The target is the mycothiol-dependent maleylpyruvate isomerase metal-binding domain-containing protein from Micrococcales.

Target sequence: METDQLFLAADAELRSVIDRITPKDFDKPVPAAWSQTPNPTILDILKAHAYDEAWVPAVIGGASVADGDALRDRDLLGDDPIAAYDTLNDAATATVQGGVDLEAIFRFQYGDYPAREGFAHLAMYRGFQAWLIAKHLSIPFHLSAETIAGMNEHVVPNAEEWRSFGVFPPAIDPPAGADDQTRLLCIVGFWIP

Starting minibinder: MDGPMPMNDFFSLSIIKSLGIKAGVDNLEELEELRSPKKAFEEVKDKLSPEDLKAAEEIISRI

Here is the predicted structure of the unmutated complex.
Amino acid sequence: METDQLFLAADAELRSVIDRITPKDFDKPVPAAWSQTPNPTILDILKAHAYDEAWVPAVIGGASVADGDALRDRDLLGDDPIAAYDTLNDAATATVQGGVDLEAIFRFQYGDYPAREGFAHLAMYRGFQAWLIAKHLSIPFHLSAETIAGMNEHVVPNAEEWRSFGVFPPAIDPPAGADDQTRLLCIVGFWIP
Amino acid sequence: MDGPMPMNDFFSLSIIKSLGIKAGVDNLEELEELRSPKKAFEEVKDKLSPEDLKAAEEIISRI
Repeated sequence: METDQLFLAADAELRSVIDRITPKDFDKPVPAAWSQTPNPTILDILKAHAYDEAWVPAVIGGASVADGDALRDRDLLGDDPIAAYDTLNDAATATVQGGVDLEAIFRFQYGDYPAREGFAHLAMYRGFQAWLIAKHLSIPFHLSAETIAGMNEHVVPNAEEWRSFGVFPPAIDPPAGADDQTRLLCIVGFWIP
Repeated sequence: MDGPMPMNDFFSLSIIKSLGIKAGVDNLEELEELRSPKKAFEEVKDKLSPEDLKAAEEIISRI
């Protein structure tokens, strides 16, 4: 599948997990490594997702890195974080479904990429975060076969190079009989038993 | 144990953290506030070993 379709699948799967978060979850701690905020909570993770979701229409529209960075200073979630996130998700979905030139340049803090590559970056974050949040909150969730296949096509071939950048932790040896989801998570080092 | 952060922070801060550790900086948090791997590299490149400098230059040229 093309990377814009992989993005749409992974983004919808992350939304499905976020929609099951309730206000009682917002103050629950998350691992320190998930955030630059001291003593981070689920709400801090939602703020980060809102920021990354708002980047999607911006980067497609040709925004500069400075314009995208400025989104970090906005209160994107307001008083109803789940509803606000869903609004941002709707806008990102509509922008991508309107069609994107996969050769157009996406500008990120870490460099410029053709949209085809940029969507793979955006999709992998969403897919892995969906699983990690769901695992952490004991929300039943499984990545779709399509998302797993897309990650194996567009993420796994880059895993060692990106690990050398510090993006992924060390790979984990998968348990005997591991399914495709567990094997993928082990390759990227995010699997939690 | 580690998990992904938002995409722009995830790649950027991972690279910045790697550079800071290799350079032996006193305050990684201060370096991470730059939010730019290229700016962080310019900040620390003189503290990197010849091997780490070459590897860092290759990474920076690819992003």

All structures and changes in binding described here are computed predictions, and none is confirmed by measurement.

## Step 1: M5F and P6K

With M5F and P6K, the binder is predicted to hold the target less firmly. Both mutations lie in its N-terminal loop. Neither version has a reliable placement on the target, so contacts cannot explain the decline. The starting design remains the incumbent, the best so far.

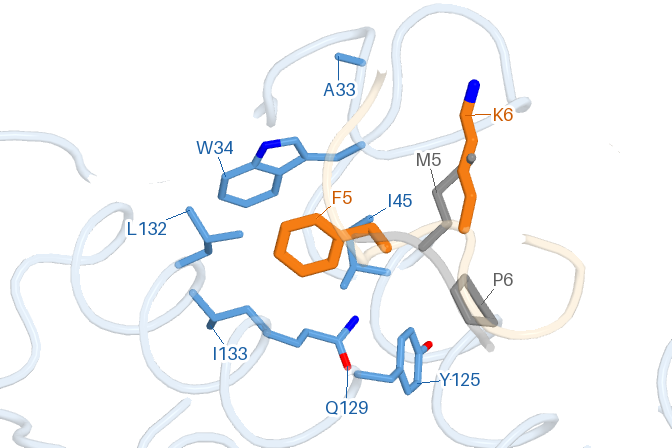
M5F and P6K near target W34 and Y125, with old side chains gray, new ones orange and target residues blue. Only one of the repeated predictions is pictured each time, with dashes for its possible hydrogen bonds; the description keeps to bonds found in a majority of the models.

## Step 2: D2N

In the presence of D2N, predicted binding appears essentially unaffected. The mutation removes a negative charge from the same loop, but the binder's position stays uncertain. The incumbent stands.

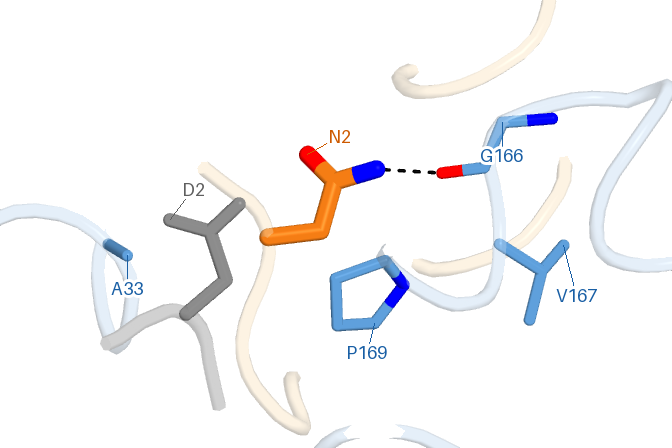
D2N with target A33, V167 and P169.

## Step 3: E32Y and I59L

Predicted affinity following E32Y and I59L is roughly maintained. In this variant, Y32 in the binder's second helix hydrogen-bonds to target Q36, and L59 in the fourth touches target F165. These contacts bring no clear advantage, and neither mutation is kept.

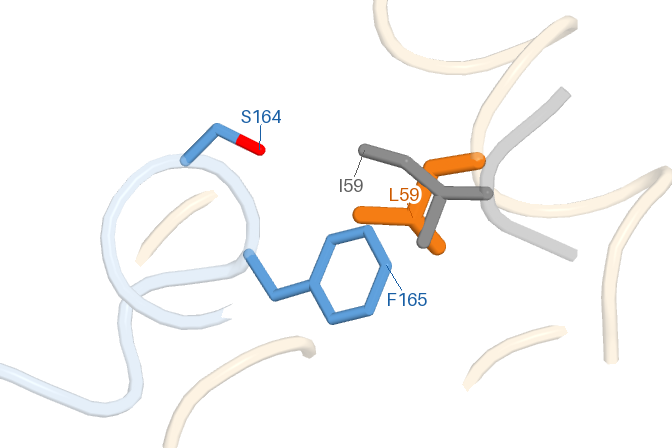
I59L with target S164 and F165.

## Step 4: P6N and F10M

For predicted binding, P6N with F10M is about neutral. The loop loses a rigid proline and the first helix an aromatic ring, yet no dependable binding mode emerges. The starting design stays.

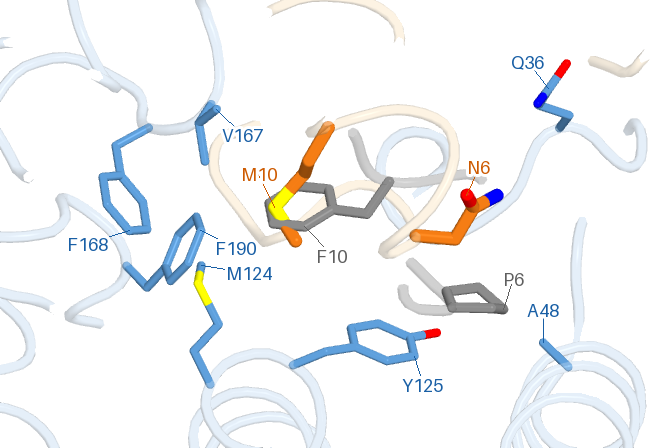
F10M and P6N with target A48, Y125 and V167.

## Step 5: F11I

With F11I, the binder is predicted to hold the target far more firmly. It now adopts a credible pose, with I11 in the first helix lying against target Y110 and V167. A compact, branched hydrocarbon plausibly suits this hydrophobic patch, although the unresolved earlier pose leaves phenylalanine's shortcoming unclear. This single mutation gives the new incumbent.

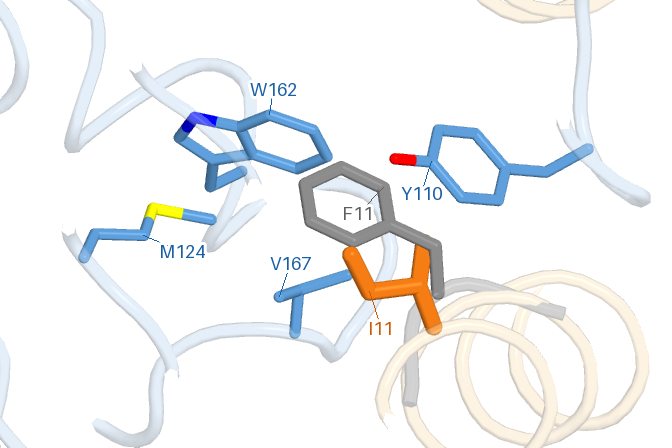
F11I with target Y110, W162 and V167.

## Step 6: N8Y and A55N

In the presence of N8Y and A55N, predicted binding appears greatly diminished. N8, in the binder's first helix, rests against target W55, F108 and Q109 and hydrogen-bonds to the Q109 backbone. Tyrosine reaches target Y51 but gives up that bond and the F108 contact.

In the binder's fourth helix, A55 touches target F165, whereas the polar asparagine finds no lasting partner. The pose also shifts, separating binder I15 from target Y110. Either mutation could be responsible, and both are dropped.

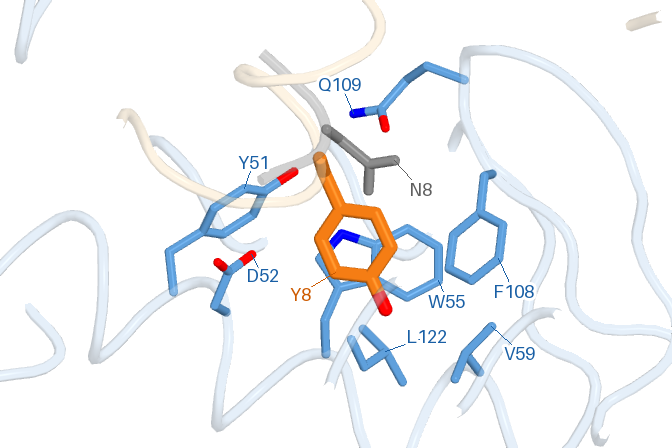
N8Y with target W55, F108 and Q109.

## Step 7: M7R

Predicted affinity following M7R falls sharply relative to the incumbent. M7, in the binder's first helix, nestles among target F108, Y110, H121, L122 and Y125, while its backbone hydrogen-bonds to target D52. With arginine, the binder has no reliable pose. The likely reason is that this largely hydrophobic pocket accepts a flexible, uncharged chain but makes burying a charge costly. M7 stays.

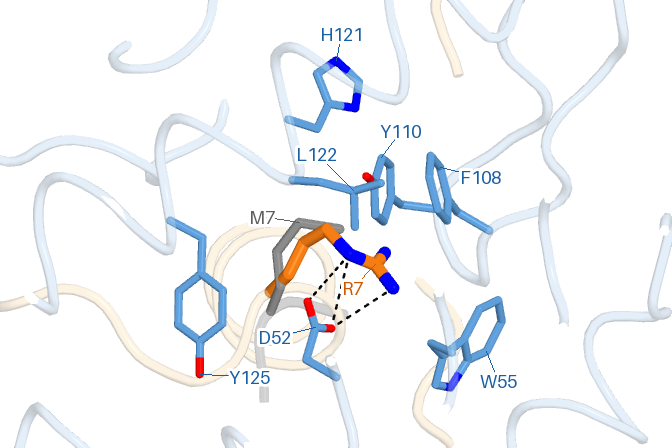
M7R with target F108, Y110, L122 and Y125.

## Step 8: S12D and S18D

For predicted binding, S12D with S18D is strongly detrimental. In the incumbent's first helix, S12 hydrogen-bonds to target Q109, while S18 bonds to the target's S164 backbone and touches F165. The variant has no convincing placement. Aspartate cannot replace a serine hydroxyl as a hydrogen-bond donor and is harder to strip of water, which may matter at either site. Both serines stay.

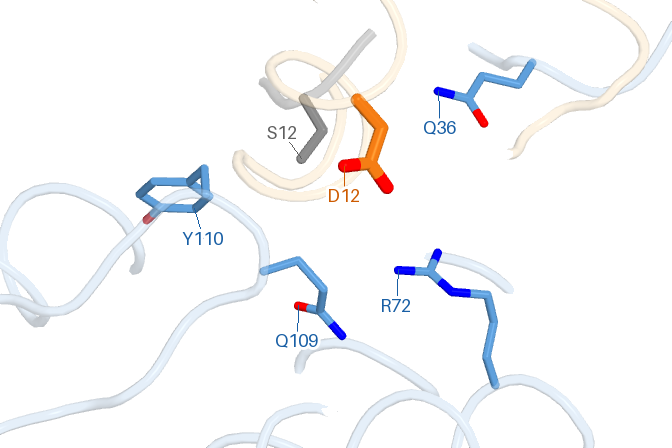
S12D with target Q109 and Y110.

## Step 9: P4Y and P6Y

With P4Y and P6Y, the binder is predicted to hold the target far less firmly. In the incumbent's loop, P4 contacts target W34 and I45, and P6 contacts target A48 and Y51. With the tyrosines, the pose becomes undefined. Two bulky rings together may crowd the site, but their effects cannot be separated. The incumbent is unchanged.

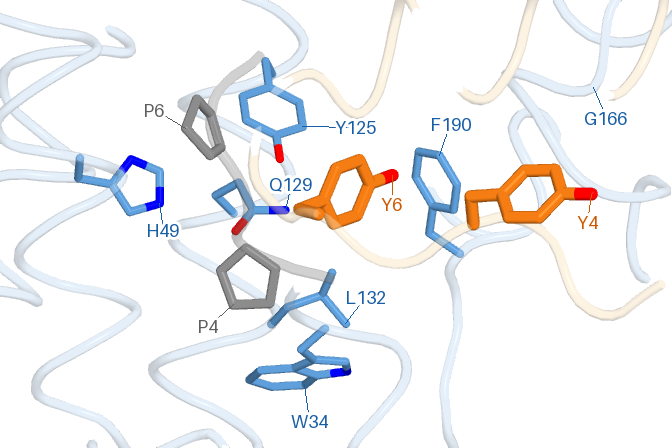
P6Y and P4Y laid onto the earlier design's pose, with target W34, H49 and Y125.

## Step 10: P6S and I63Y

In the presence of P6S and I63Y, predicted binding appears greatly enhanced. Binder S6 keeps the contact with target Y51 but leaves A48. At the binder's C-terminus, tyrosine touches target Q109, whereas isoleucine lies against target I105, D112, Y113 and P114.

The explanation may lie in the accompanying shift in pose. The backbone of binder P4 gains hydrogen bonds to target Q36 and R72, and binder D9 also bonds to Q36, although S12 loses its bond to target Q109. Serine may free the loop to settle there, but neither mutation is tested alone. Both enter the incumbent.

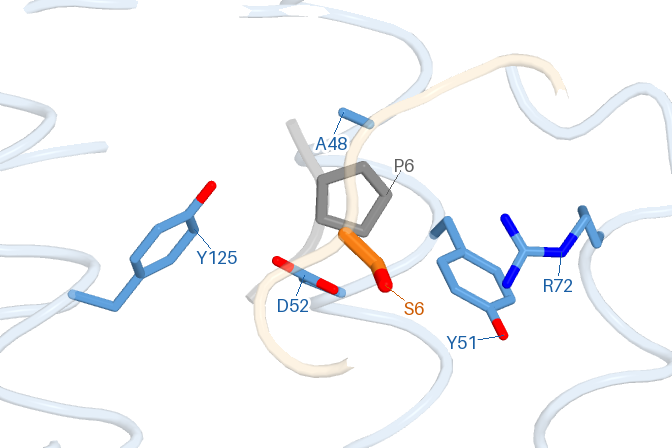
P6S with target A48, Y51 and R72.

## Step 11: I11T

Predicted affinity following I11T decreases steeply. Binder I11 now spans target Y110, W162 and V167, while threonine reaches only Y110. The pose moves and loses the hydrogen bonds just gained by binder P4 and D9, and new ones elsewhere apparently fail to compensate. Threonine is branched like isoleucine but smaller and polar, suggesting that this patch needs enough hydrocarbon to cover it. I11 stays.

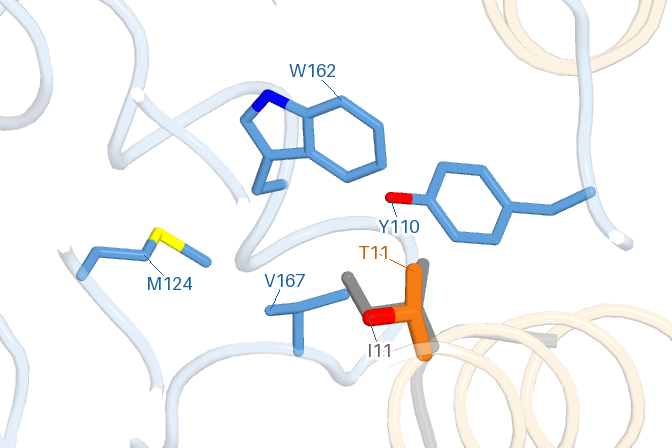
I11T with target Y110, W162 and V167.

## Step 12: P4F and Y63R

For predicted binding, P4F with Y63R is beneficial. Binder F4 retains proline's backbone bond to target Q36 and contact with A48. It loses the backbone bond to target R72 but now packs against that residue, K47 and Y51. Nearby, binder G3 gains backbone hydrogen bonds to target S35 and T37, and binder S6 bonds to target R72.

At the C-terminus, R63 trades tyrosine's contact with target Q109 for a salt bridge to target D69, though it sits near the like-charged R72. Broader packing and charge pairing could both contribute. The pair is carried forward.

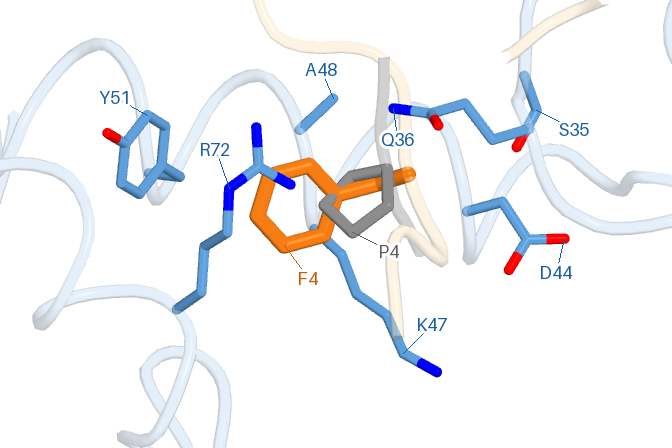
P4F with target Q36, K47, A48, Y51 and R72.

## Step 13: M5L and R62L

With M5L and R62L, the binder is predicted to hold the target much less firmly. R62, in the binder's fourth helix, forms a salt bridge with target D112, hydrogen-bonds to the backbone of target F108 and Q109, and touches V65 and G111. Leucine lacks the chemistry for those polar interactions and makes no stable contact.

In the loop, L5 keeps methionine's contact with target S35, loses Q36 and gains a backbone bond to target Y125. The pose shifts, breaking backbone bonds made by binder G3 and F4. Losing the arginine is a plausible cause, but M5L may share the blame. Neither is kept.

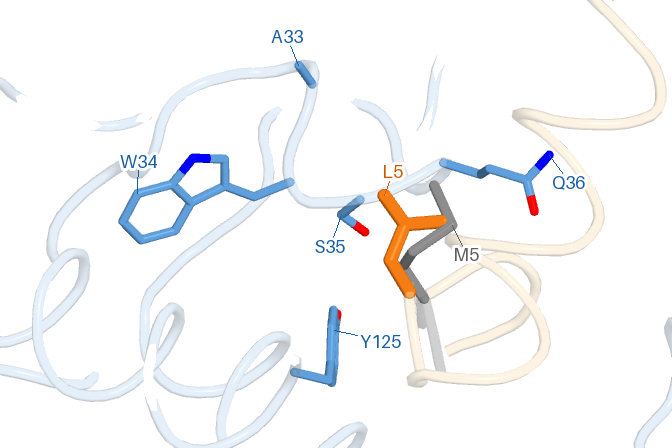
M5L with target S35, Q36 and Y125.

## Step 14: I11F and R63F

In the presence of I11F and R63F, predicted binding appears much diminished. Binder F11 keeps isoleucine's partners and adds target H121 and M124, so wider contact does not guarantee a better design. Binder F63 gives up the salt bridge to target D69 and lies against target I105, D112, Y113 and P114. The result agrees with step 5's preference for isoleucine, but the lost charge pair could also explain it. The incumbent holds.

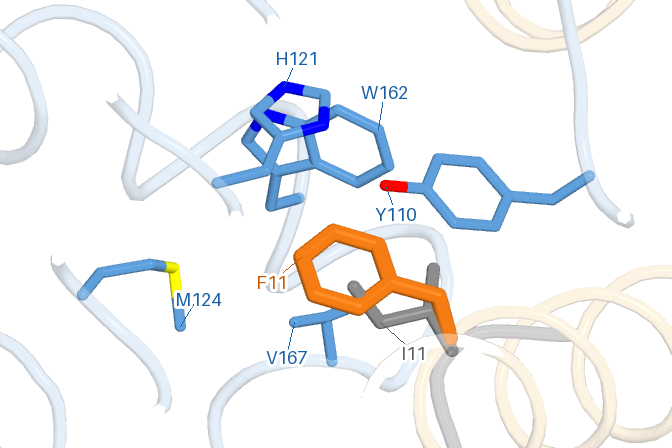
I11F with target Y110, H121, M124 and W162.

## Step 15: D2Q and R35E

Predicted affinity following D2Q and R35E drops markedly. Binder position 2 only grazes the target with either side chain. Binder R35, in a loop, hydrogen-bonds to the backbone of target A32 and touches A33 and Q36. E35 engages only Q36, through packing and a backbone bond. Glutamate's side chain cannot donate a hydrogen bond to a backbone carbonyl, making R35E the likelier cause, though it is not isolated. Both mutations are discarded.

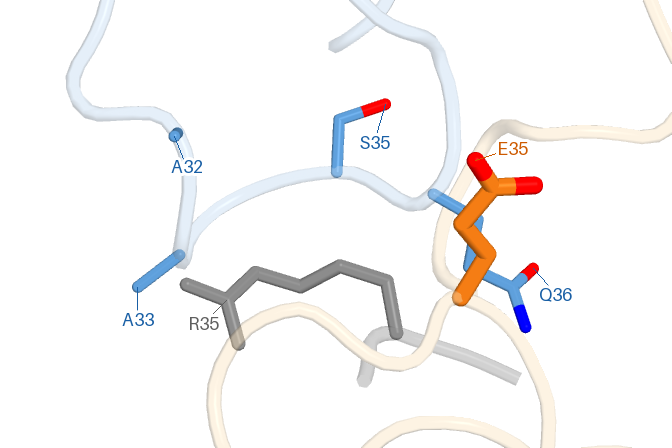
R35E with target A32, A33 and Q36.

## Step 16: D2E and R63F

For predicted binding, D2E with R63F is highly detrimental. Binder E2 remains peripheral, while F63 again exchanges the salt bridge to target D69 for the surface around target Y113. Binder D9 also loses its bond to target Q36, and binder I11 its contact with target W162. Two large declines now share R63F, which points toward it without proving the case. The incumbent remains.

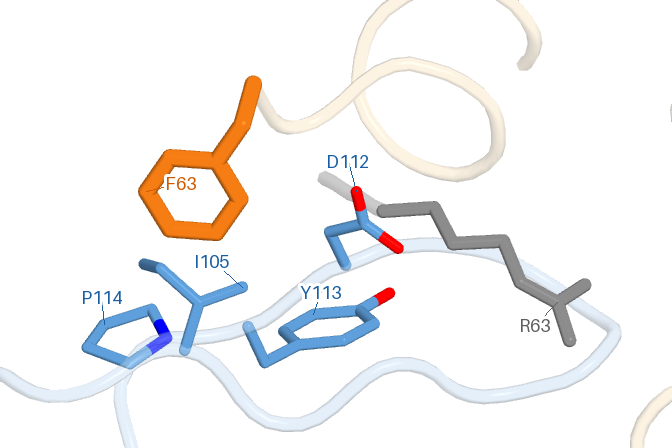
R63F with target I105, D112, Y113 and P114, the old binder laid onto the new pose.

## Step 17: F4Y and S6M

With F4Y and S6M, the binder is predicted to hold the target far less firmly. Binder Y4 leaves phenylalanine's site beside target Y51 and R72 for target A33, W34, L132 and F190, losing the backbone bond to Q36. Binder M6 touches target Y125, giving up serine's Y51 contact and R72 hydrogen bond. The added hydroxyl at position 4 or the longer chain at 6 may displace the loop. Neither mutation is kept.

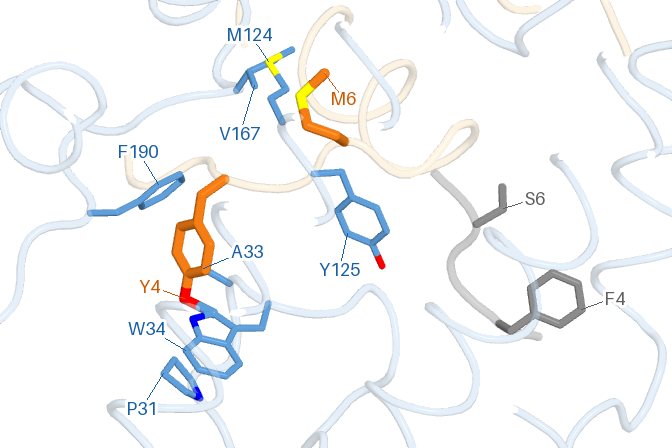
F4Y and S6M with target A33, W34, Y125 and F190, the old binder laid onto the new pose.

## What the target wants

The best design comes from step 12 and differs from the start by P4F, P6S, F11I and I63R. It is predicted to bind far better, with a confidently modelled interface.

Final sequence: MDGFMSMNDFISLSIIKSLGIKAGVDNLEELEELRSPKKAFEEVKDKLSPEDLKAAEEIISRR

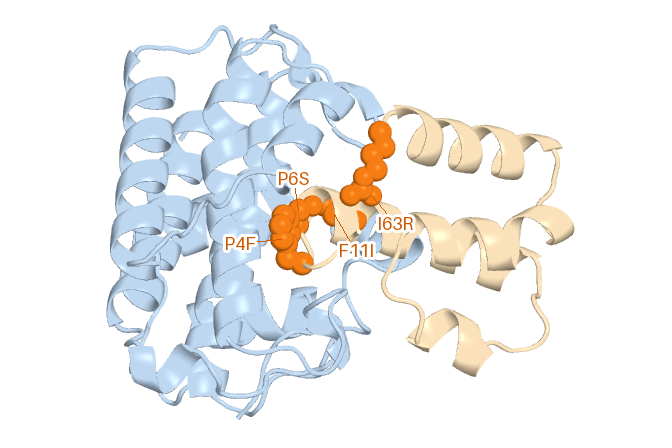
The final complex, with the target pale blue, the binder pale orange and side chains that differ from the start as orange spheres.

The predictions favor a hydrophobic face on the binder's first helix. The clearest evidence, from single mutations, supports methionine over arginine at 7, in the pocket around target F108, L122 and Y125, and isoleucine over phenylalanine or threonine at 11, against target Y110, W162 and V167. Binder F10 and I15 extend this face.

The remaining preferences rest on paired mutations and are less certain. In the binder's N-terminal loop, the predictions favor phenylalanine at 4 and a small serine at 6 beside target Y51 and R72, with the backbone bonded along target S35 to T37. Around the hydrophobic core, they favor hydrogen-bond donors and matched charges: binder N8 and R35 reaching the target's backbone, R62 paired with target D112, and R63 with target D69.

The changes to avoid, by these predictions, are charge at binder position 7, a small polar residue at 11 and, more tentatively, tyrosine at 4 or 8, bulk at 6, aspartates at 12 and 18, and hydrophobic or acidic replacements for the interface arginines.